Client: The target is an OsmC family protein from Bacteroidota: MAKVQAHIGNETYTTSIKTSAHEIIADEPKDKGGLDLGFSPAELLAASLSACTSVTLRMYANRKGWDLQGITTNVSFERDTLNNTSQFTVHIRLEGNLSPEERSRLLHVAENCPIHKTLTNPIQIETELS

My starting antibody Fv is: VH: QVQLVQSGAEVKKPGASVKVSCKASGYTFTEYHISWVRQAPGQGLEWMGVIKTGRPAIYAQKLQGRVTMTTDTSTSTAYMELRSLRSDDTAVYYCARDDDDYDGVWGQGTTVTVSS VL: DIQMTQSPSSLSASVGDRVTITCRASEDVMDELSWYQQKPGKAPKLLIYAASNLQTGVPSRFSGSGSGTDFTLTISSLQPEDFATYYCQQYIFGGTFGQGTKLEIK

What is the site like?

Consultant: It is largely helical and rich in positive charge. The target's Tyr60, Asn62, Arg63 and Lys64 lead into a loop with Gly65, Trp66 and Asp67, while another helical stretch supplies Arg105, His108, Val109, Asn112 and Lys117. All structures here are modeled, so every binding effect is a prediction rather than a measurement. Numbering is sequential along each chain. The starting Fv has no reliable pose.

Client: What does heavy p.Arg55His + light p.Glu32Ile + light p.Phe93Tyr do?

Consultant: Predicted affinity falls. These substitutions lie in CDR-H2, L1 and L3, but neither design docks convincingly, so contacts cannot explain the drop. The start remains the running best.

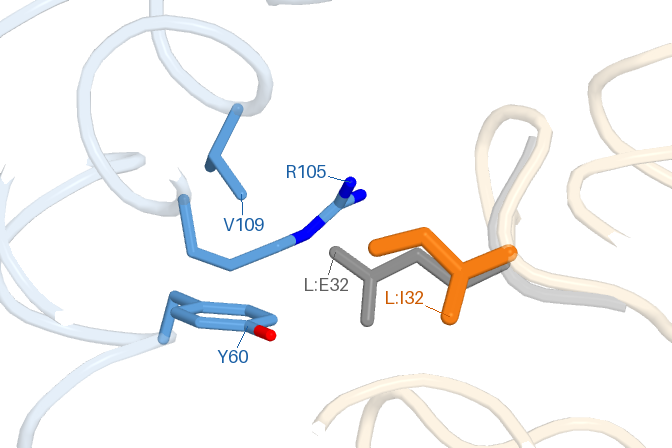
Light p.Glu32Ile, overlaid near target Tyr60, Arg105 and Val109, with the old side chain gray, the new orange and target residues blue. Only one of the repeated predictions is pictured each time, with dashes for its possible hydrogen bonds; the discussion ignores those that don't recur across predictions.

Client: And light p.Tyr91Leu + p.Phe93Leu, in CDR-L3?

Consultant: This candidate is predicted to bind better and becomes the running best. A pose emerges, with light Leu91 grazing target Arg63 and Lys64 and light Leu93 making no consistent contact. Smaller side chains may let the loop settle, though neither can be credited alone.

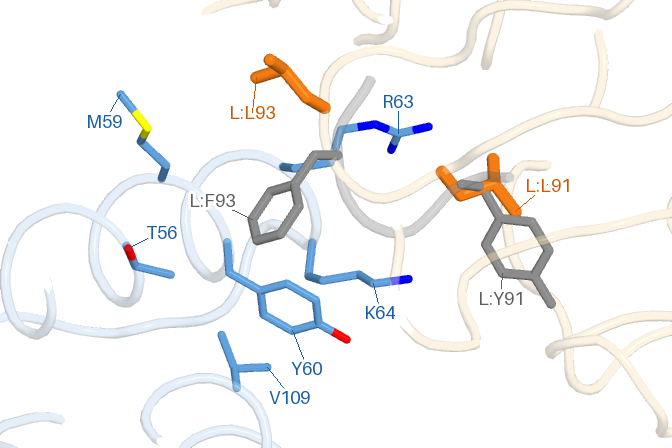
Light p.Tyr91Leu + p.Phe93Leu with target Tyr60, Arg63 and Lys64.

Client: What about heavy p.Asp101Trp + light p.Leu91Phe?

Consultant: Predicted affinity rises, and both carry forward. In CDR-H3, Asp101 has no stable contact, whereas tryptophan lays its broad ring against target Trp66. Light Phe91 turns a glancing contact into a backbone hydrogen bond to target Lys64. Heavy Asp100 also engages both target residues and heavy Val50 meets target Arg63, although heavy Arg55 leaves Trp66.

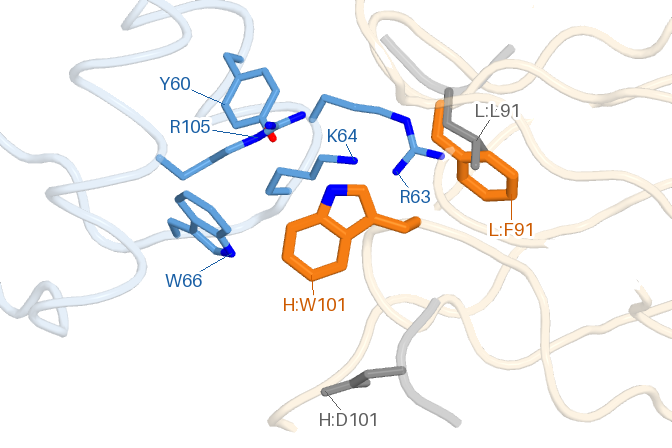
Heavy p.Asp101Trp + light p.Leu91Phe, overlaid near target Lys64, Trp66 and Arg105.

Client: How does heavy p.Asp98Tyr + light p.Met30Phe fare?

Consultant: It is predicted to bind far more weakly, and no dependable pose remains. In the running best, heavy Asp98 in CDR-H3 forms a salt bridge with target Arg63, and light Met30 in CDR-L1 nestles against target His108, Val109 and Asn112. Losing the charge, replacing a flexible chain with a rigid ring, or both could be responsible.

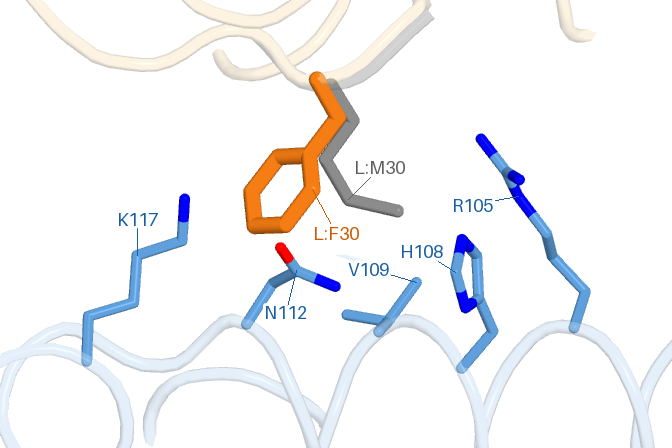
Light p.Met30Phe, overlaid near target His108, Val109 and Asn112.

Client: And heavy p.Lys52Tyr + light p.Phe91Trp?

Consultant: Predicted affinity falls sharply. In CDR-H2, Lys52 hydrogen-bonds to the target's Gly65 backbone; tyrosine bonds to the Asn62 and Arg63 backbone instead and lies along Arg63 to Gly65. Light Trp91 touches target Arg63 but gives up the bond to Lys64, while heavy Val50 and Ile58 lose Arg63. The larger rings seem to displace better contacts than they create, so neither is kept.

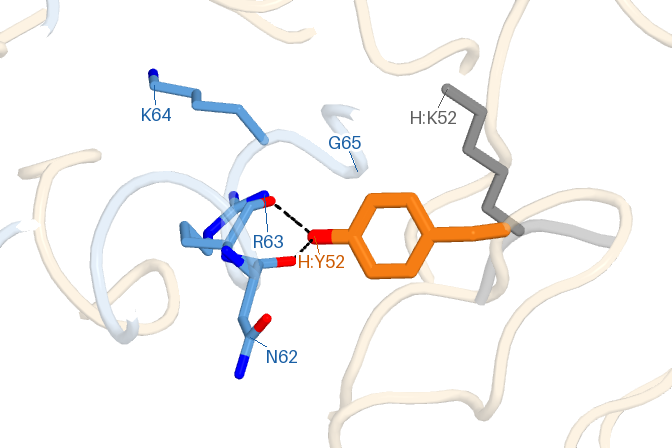
Heavy p.Lys52Tyr with target Asn62, Arg63, Lys64 and Gly65.

Client: What happens with heavy p.His33Gln + light p.Ile92Tyr + light p.Gly94Ser?

Consultant: The model predicts tighter binding, making this the running best. In CDR-H1, Gln33 keeps histidine's contact with target Lys64 and adds hydrogen bonds to the Arg63 and Gly65 backbone. Light Tyr92 rests on target Tyr60 as isoleucine does, but also hydrogen-bonds to Asn112. Light Ser94 preserves glycine's backbone bond to target Arg63. The new polar links plausibly outweigh heavy Asp100's lost packing on Lys64 and bond to Trp66.

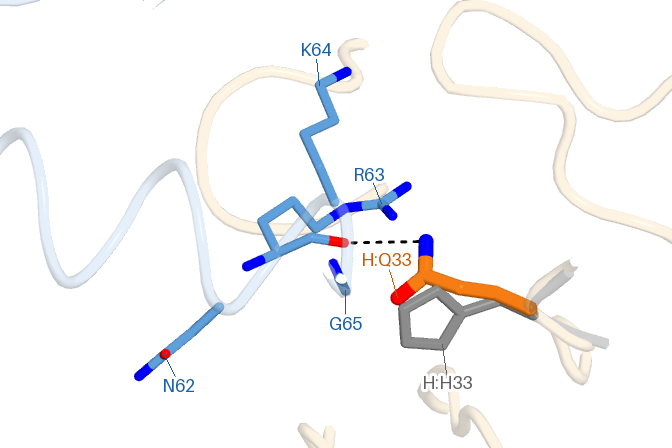
Heavy p.His33Gln with target Arg63, Lys64 and Gly65.

Client: What of heavy p.Gln33Phe + heavy p.Arg55Met + light p.Tyr92Phe?

Consultant: Predicted binding is much worse, and the running best stands. All three still touch the target but lose hydrogen bonds: heavy 33 to the Arg63 and Gly65 backbone, heavy 55 to the Trp66 backbone, and light 92 to Asn112. Heavy Lys52 also lets go of target Gly65. Nonpolar contact apparently cannot replace those bonds, even with heavy Arg55's like-charge approach to target Arg58 removed.

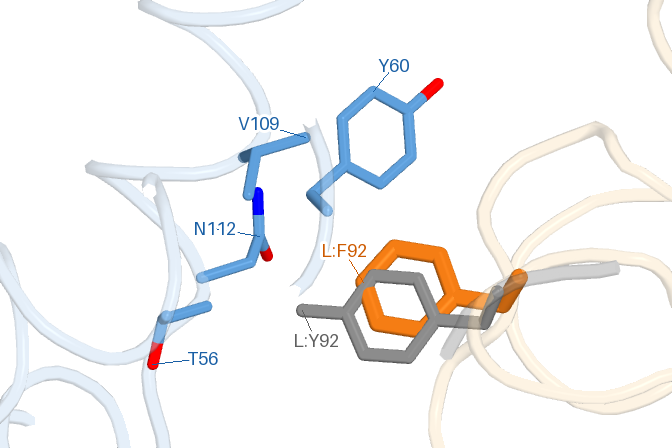
Light p.Tyr92Phe with target Tyr60, Val109 and Asn112.

Client: And heavy p.Val50Thr + light p.Tyr92Glu?

Consultant: Predicted affinity falls steeply, so both are dropped. Heavy 50, in CDR-H2, only brushes target Arg63 either way. Light Glu92 still meets target Tyr60 but misses Asn112, while light Met30 loses target His108 and light Leu93 loses Tyr60. The tyrosine may help seat its neighbors.

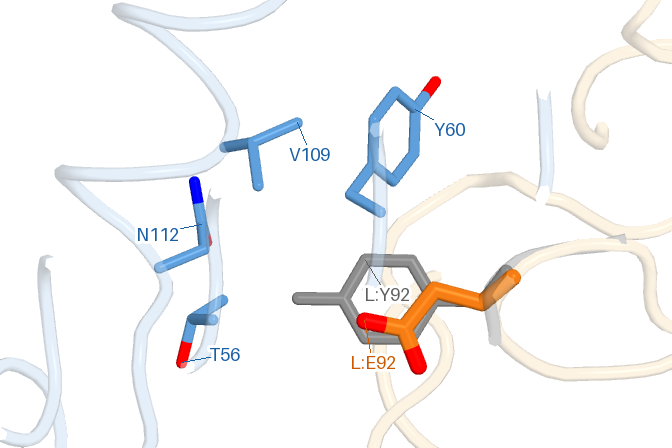
Light p.Tyr92Glu with target Tyr60, Val109 and Asn112.

Client: How about heavy p.Asp98Tyr + light p.Glu32Arg?

Consultant: This candidate is predicted to bind far worse, with no credible pose, and is set aside. Light Glu32 in CDR-L1 hydrogen-bonds to target Tyr60 and forms salt bridges with Lys64 and Arg105, which would probably repel an arginine. Heavy Asp98's bridge goes too, so the blame cannot be divided.

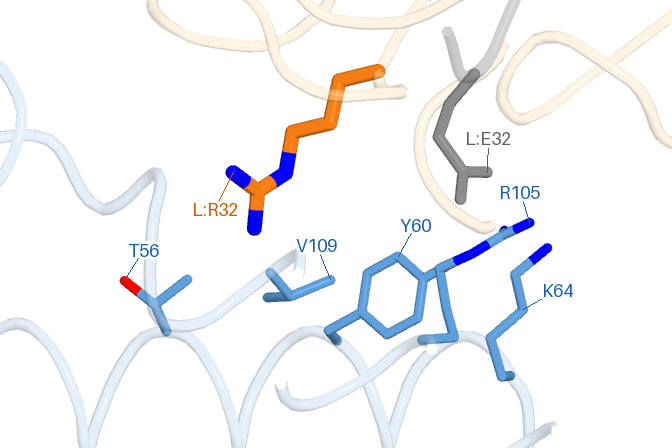
Light p.Glu32Arg with target Tyr60, Lys64 and Arg105.

Client: What does heavy p.Gln33Leu + heavy p.Ile58Tyr + light p.Gly95Ile give?

Consultant: A large fall in predicted affinity, leaving the running best unchanged. Heavy Leu33 touches target Lys64 and Gly65 but cannot make glutamine's hydrogen bonds. Heavy Tyr58 in CDR-H2 keeps target Arg63 and loses Asn62. Light Ile95 in CDR-L3 presses on Arg63, which glycine only skims, and light Phe91 loses its bond to target Lys64. Crowding around Arg63 may contribute.

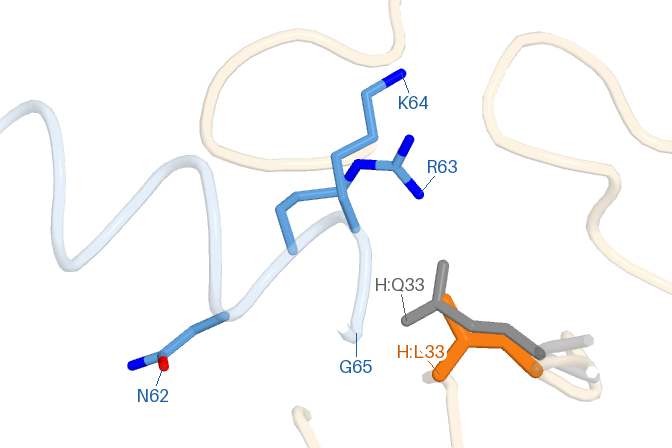
Heavy p.Gln33Leu with target Arg63, Lys64 and Gly65.

Client: And heavy p.Gln33Glu + light p.Asp31Ser?

Consultant: The pair is predicted to bind more weakly and is not kept. Heavy Glu33 gains a salt bridge with target Arg63 and retains the Gly65 bond, but loses the bond to Arg63's backbone. In CDR-L1, Ser31 forfeits aspartate's salt bridge with target Arg105. The new charge pair apparently does not cover those losses.

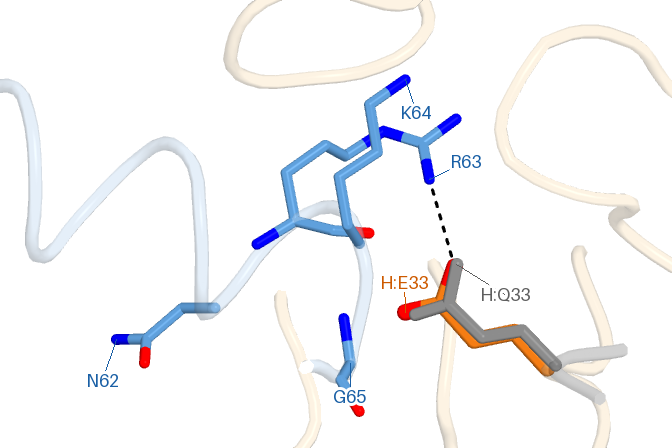
Heavy p.Gln33Glu with target Arg63, Lys64 and Gly65.

Client: What about heavy p.Val50Pro + light p.Tyr92Arg?

Consultant: Predicted affinity falls, so the running best holds. Heavy Pro50, like valine, hardly reaches target Arg63. Light Arg92 stays against target Tyr60 without bonding to Asn112, and light Leu93 slips off Tyr60. Those losses are the visible suspects, though proline could also strain the backbone.

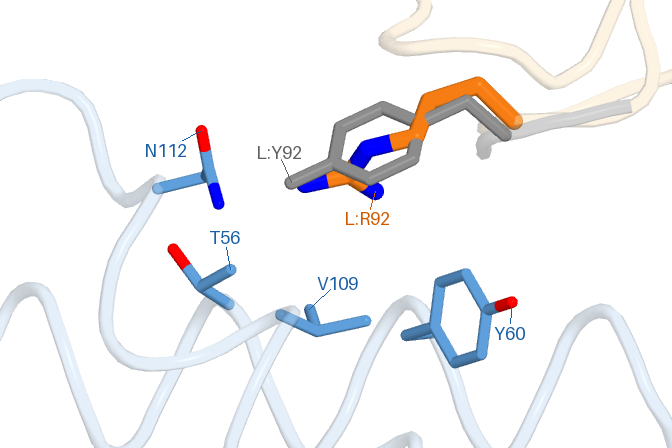
Light p.Tyr92Arg with target Tyr60, Val109 and Asn112.

Client: And heavy p.Asp100Leu + light p.Glu32Trp?

Consultant: Binding is predicted to be much weaker, with no trustworthy pose, and neither is retained. Heavy Asp100 in CDR-H3 lies against target Trp66 and bonds through its backbone to Lys64. Light Trp32 cannot reproduce glutamate's salt bridges. Exchanging acids for hydrophobic bulk probably suits this positive surface poorly.

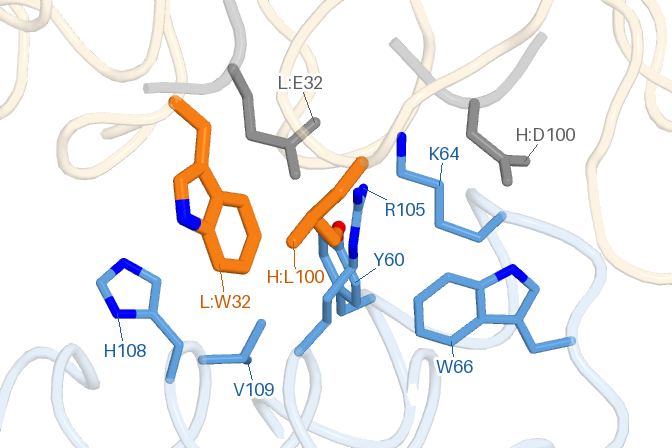
Heavy p.Asp100Leu + light p.Glu32Trp with target Tyr60, Lys64, Trp66 and Arg105.

Client: How does heavy p.Ile58Phe + light p.Tyr92Arg compare?

Consultant: It is predicted to bind worse than the running best, which stays. Heavy Phe58 holds target Arg63 but loses Asn62, as tyrosine does. Light Arg92 again lacks the bond to target Asn112, and light Leu93 again leaves Tyr60. That repetition points toward the arginine without clearing the phenylalanine.

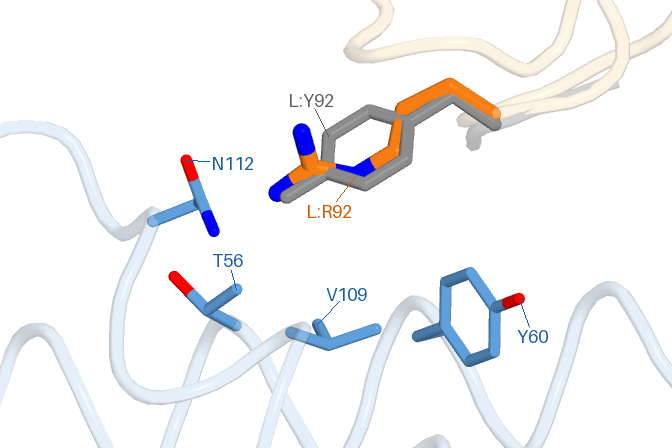
Light p.Tyr92Arg with target Thr56, Tyr60 and Asn112.

Client: And heavy p.Pro56Val + p.Ile58Val, in CDR-H2?

Consultant: Predicted affinity rises, and both are adopted. Heavy Val56 lightly touches target Asn62, where proline has no lasting contact. Heavy Val58 keeps Asn62 while releasing Arg63, and heavy Arg55 gains target Asp67. The loop may sit more comfortably, but these modest changes only partly explain the gain.

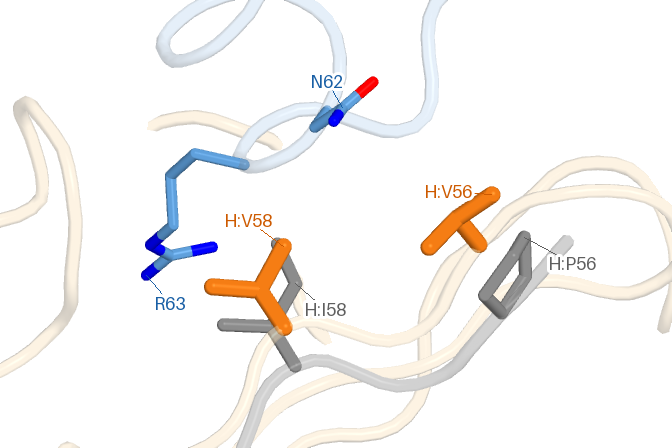
Heavy p.Pro56Val + p.Ile58Val with target Asn62 and Arg63.

Client: Which design is best overall?

Consultant: That last candidate, which has a confident modeled interface and is predicted to bind far better than the start: VH: QVQLVQSGAEVKKPGASVKVSCKASGYTFTEYQISWVRQAPGQGLEWMGVIKTGRVAVYAQKLQGRVTMTTDTSTSTAYMELRSLRSDDTAVYYCARDDDWYDGVWGQGTTVTVSS VL: DIQMTQSPSSLSASVGDRVTITCRASEDVMDELSWYQQKPGKAPKLLIYAASNLQTGVPSRFSGSGSGTDFTLTISSLQPEDFATYYCQQFYLSGTFGQGTKLEIK

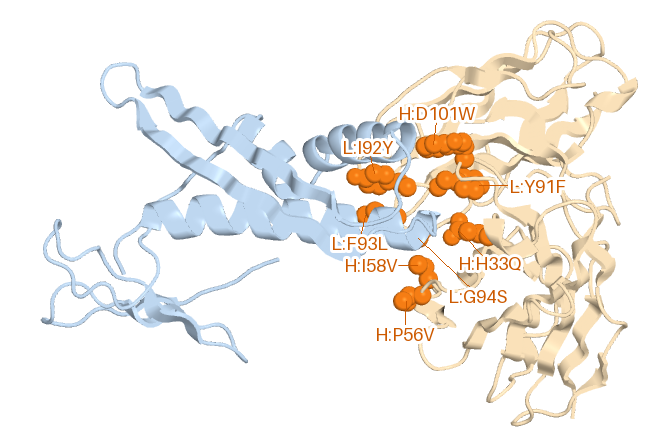
The final complex, target pale blue and binder pale orange, with side chains that differ from the start as orange spheres.

Client: So what does this target want from a binder?

Consultant: The predictions favor acids facing its positive side chains: heavy Asp98 for target Arg63, light Glu32 for Lys64 and Arg105, light Asp31 for Arg105, and light Asp28 for Lys117. Heavy Arg55 supplies the opposite charge for target Asp67.

They also favor hydrogen bonds along target Arg63 to Trp66, from the side chains of heavy Gln33, Lys52 and Asp100 and the backbones of heavy Asp100 and light Phe91 and Ser94. At light 92, tyrosine does best, combining a ring for target Tyr60 with a hydroxyl for Asn112.

Nonpolar packing completes the site: light Met30 against target His108 and Val109, light Leu93 against Met59 and Tyr60, a compact heavy Val58 against Asn62, and heavy Trp101, which in this model rests on Arg105.

Because substitutions come in groups, individual effects remain inferences. Still, the predictions argue against removing the acids at heavy 98 and light 32, trading hydrogen-bonding side chains for hydrophobic ones, and adding bulk around target Arg63.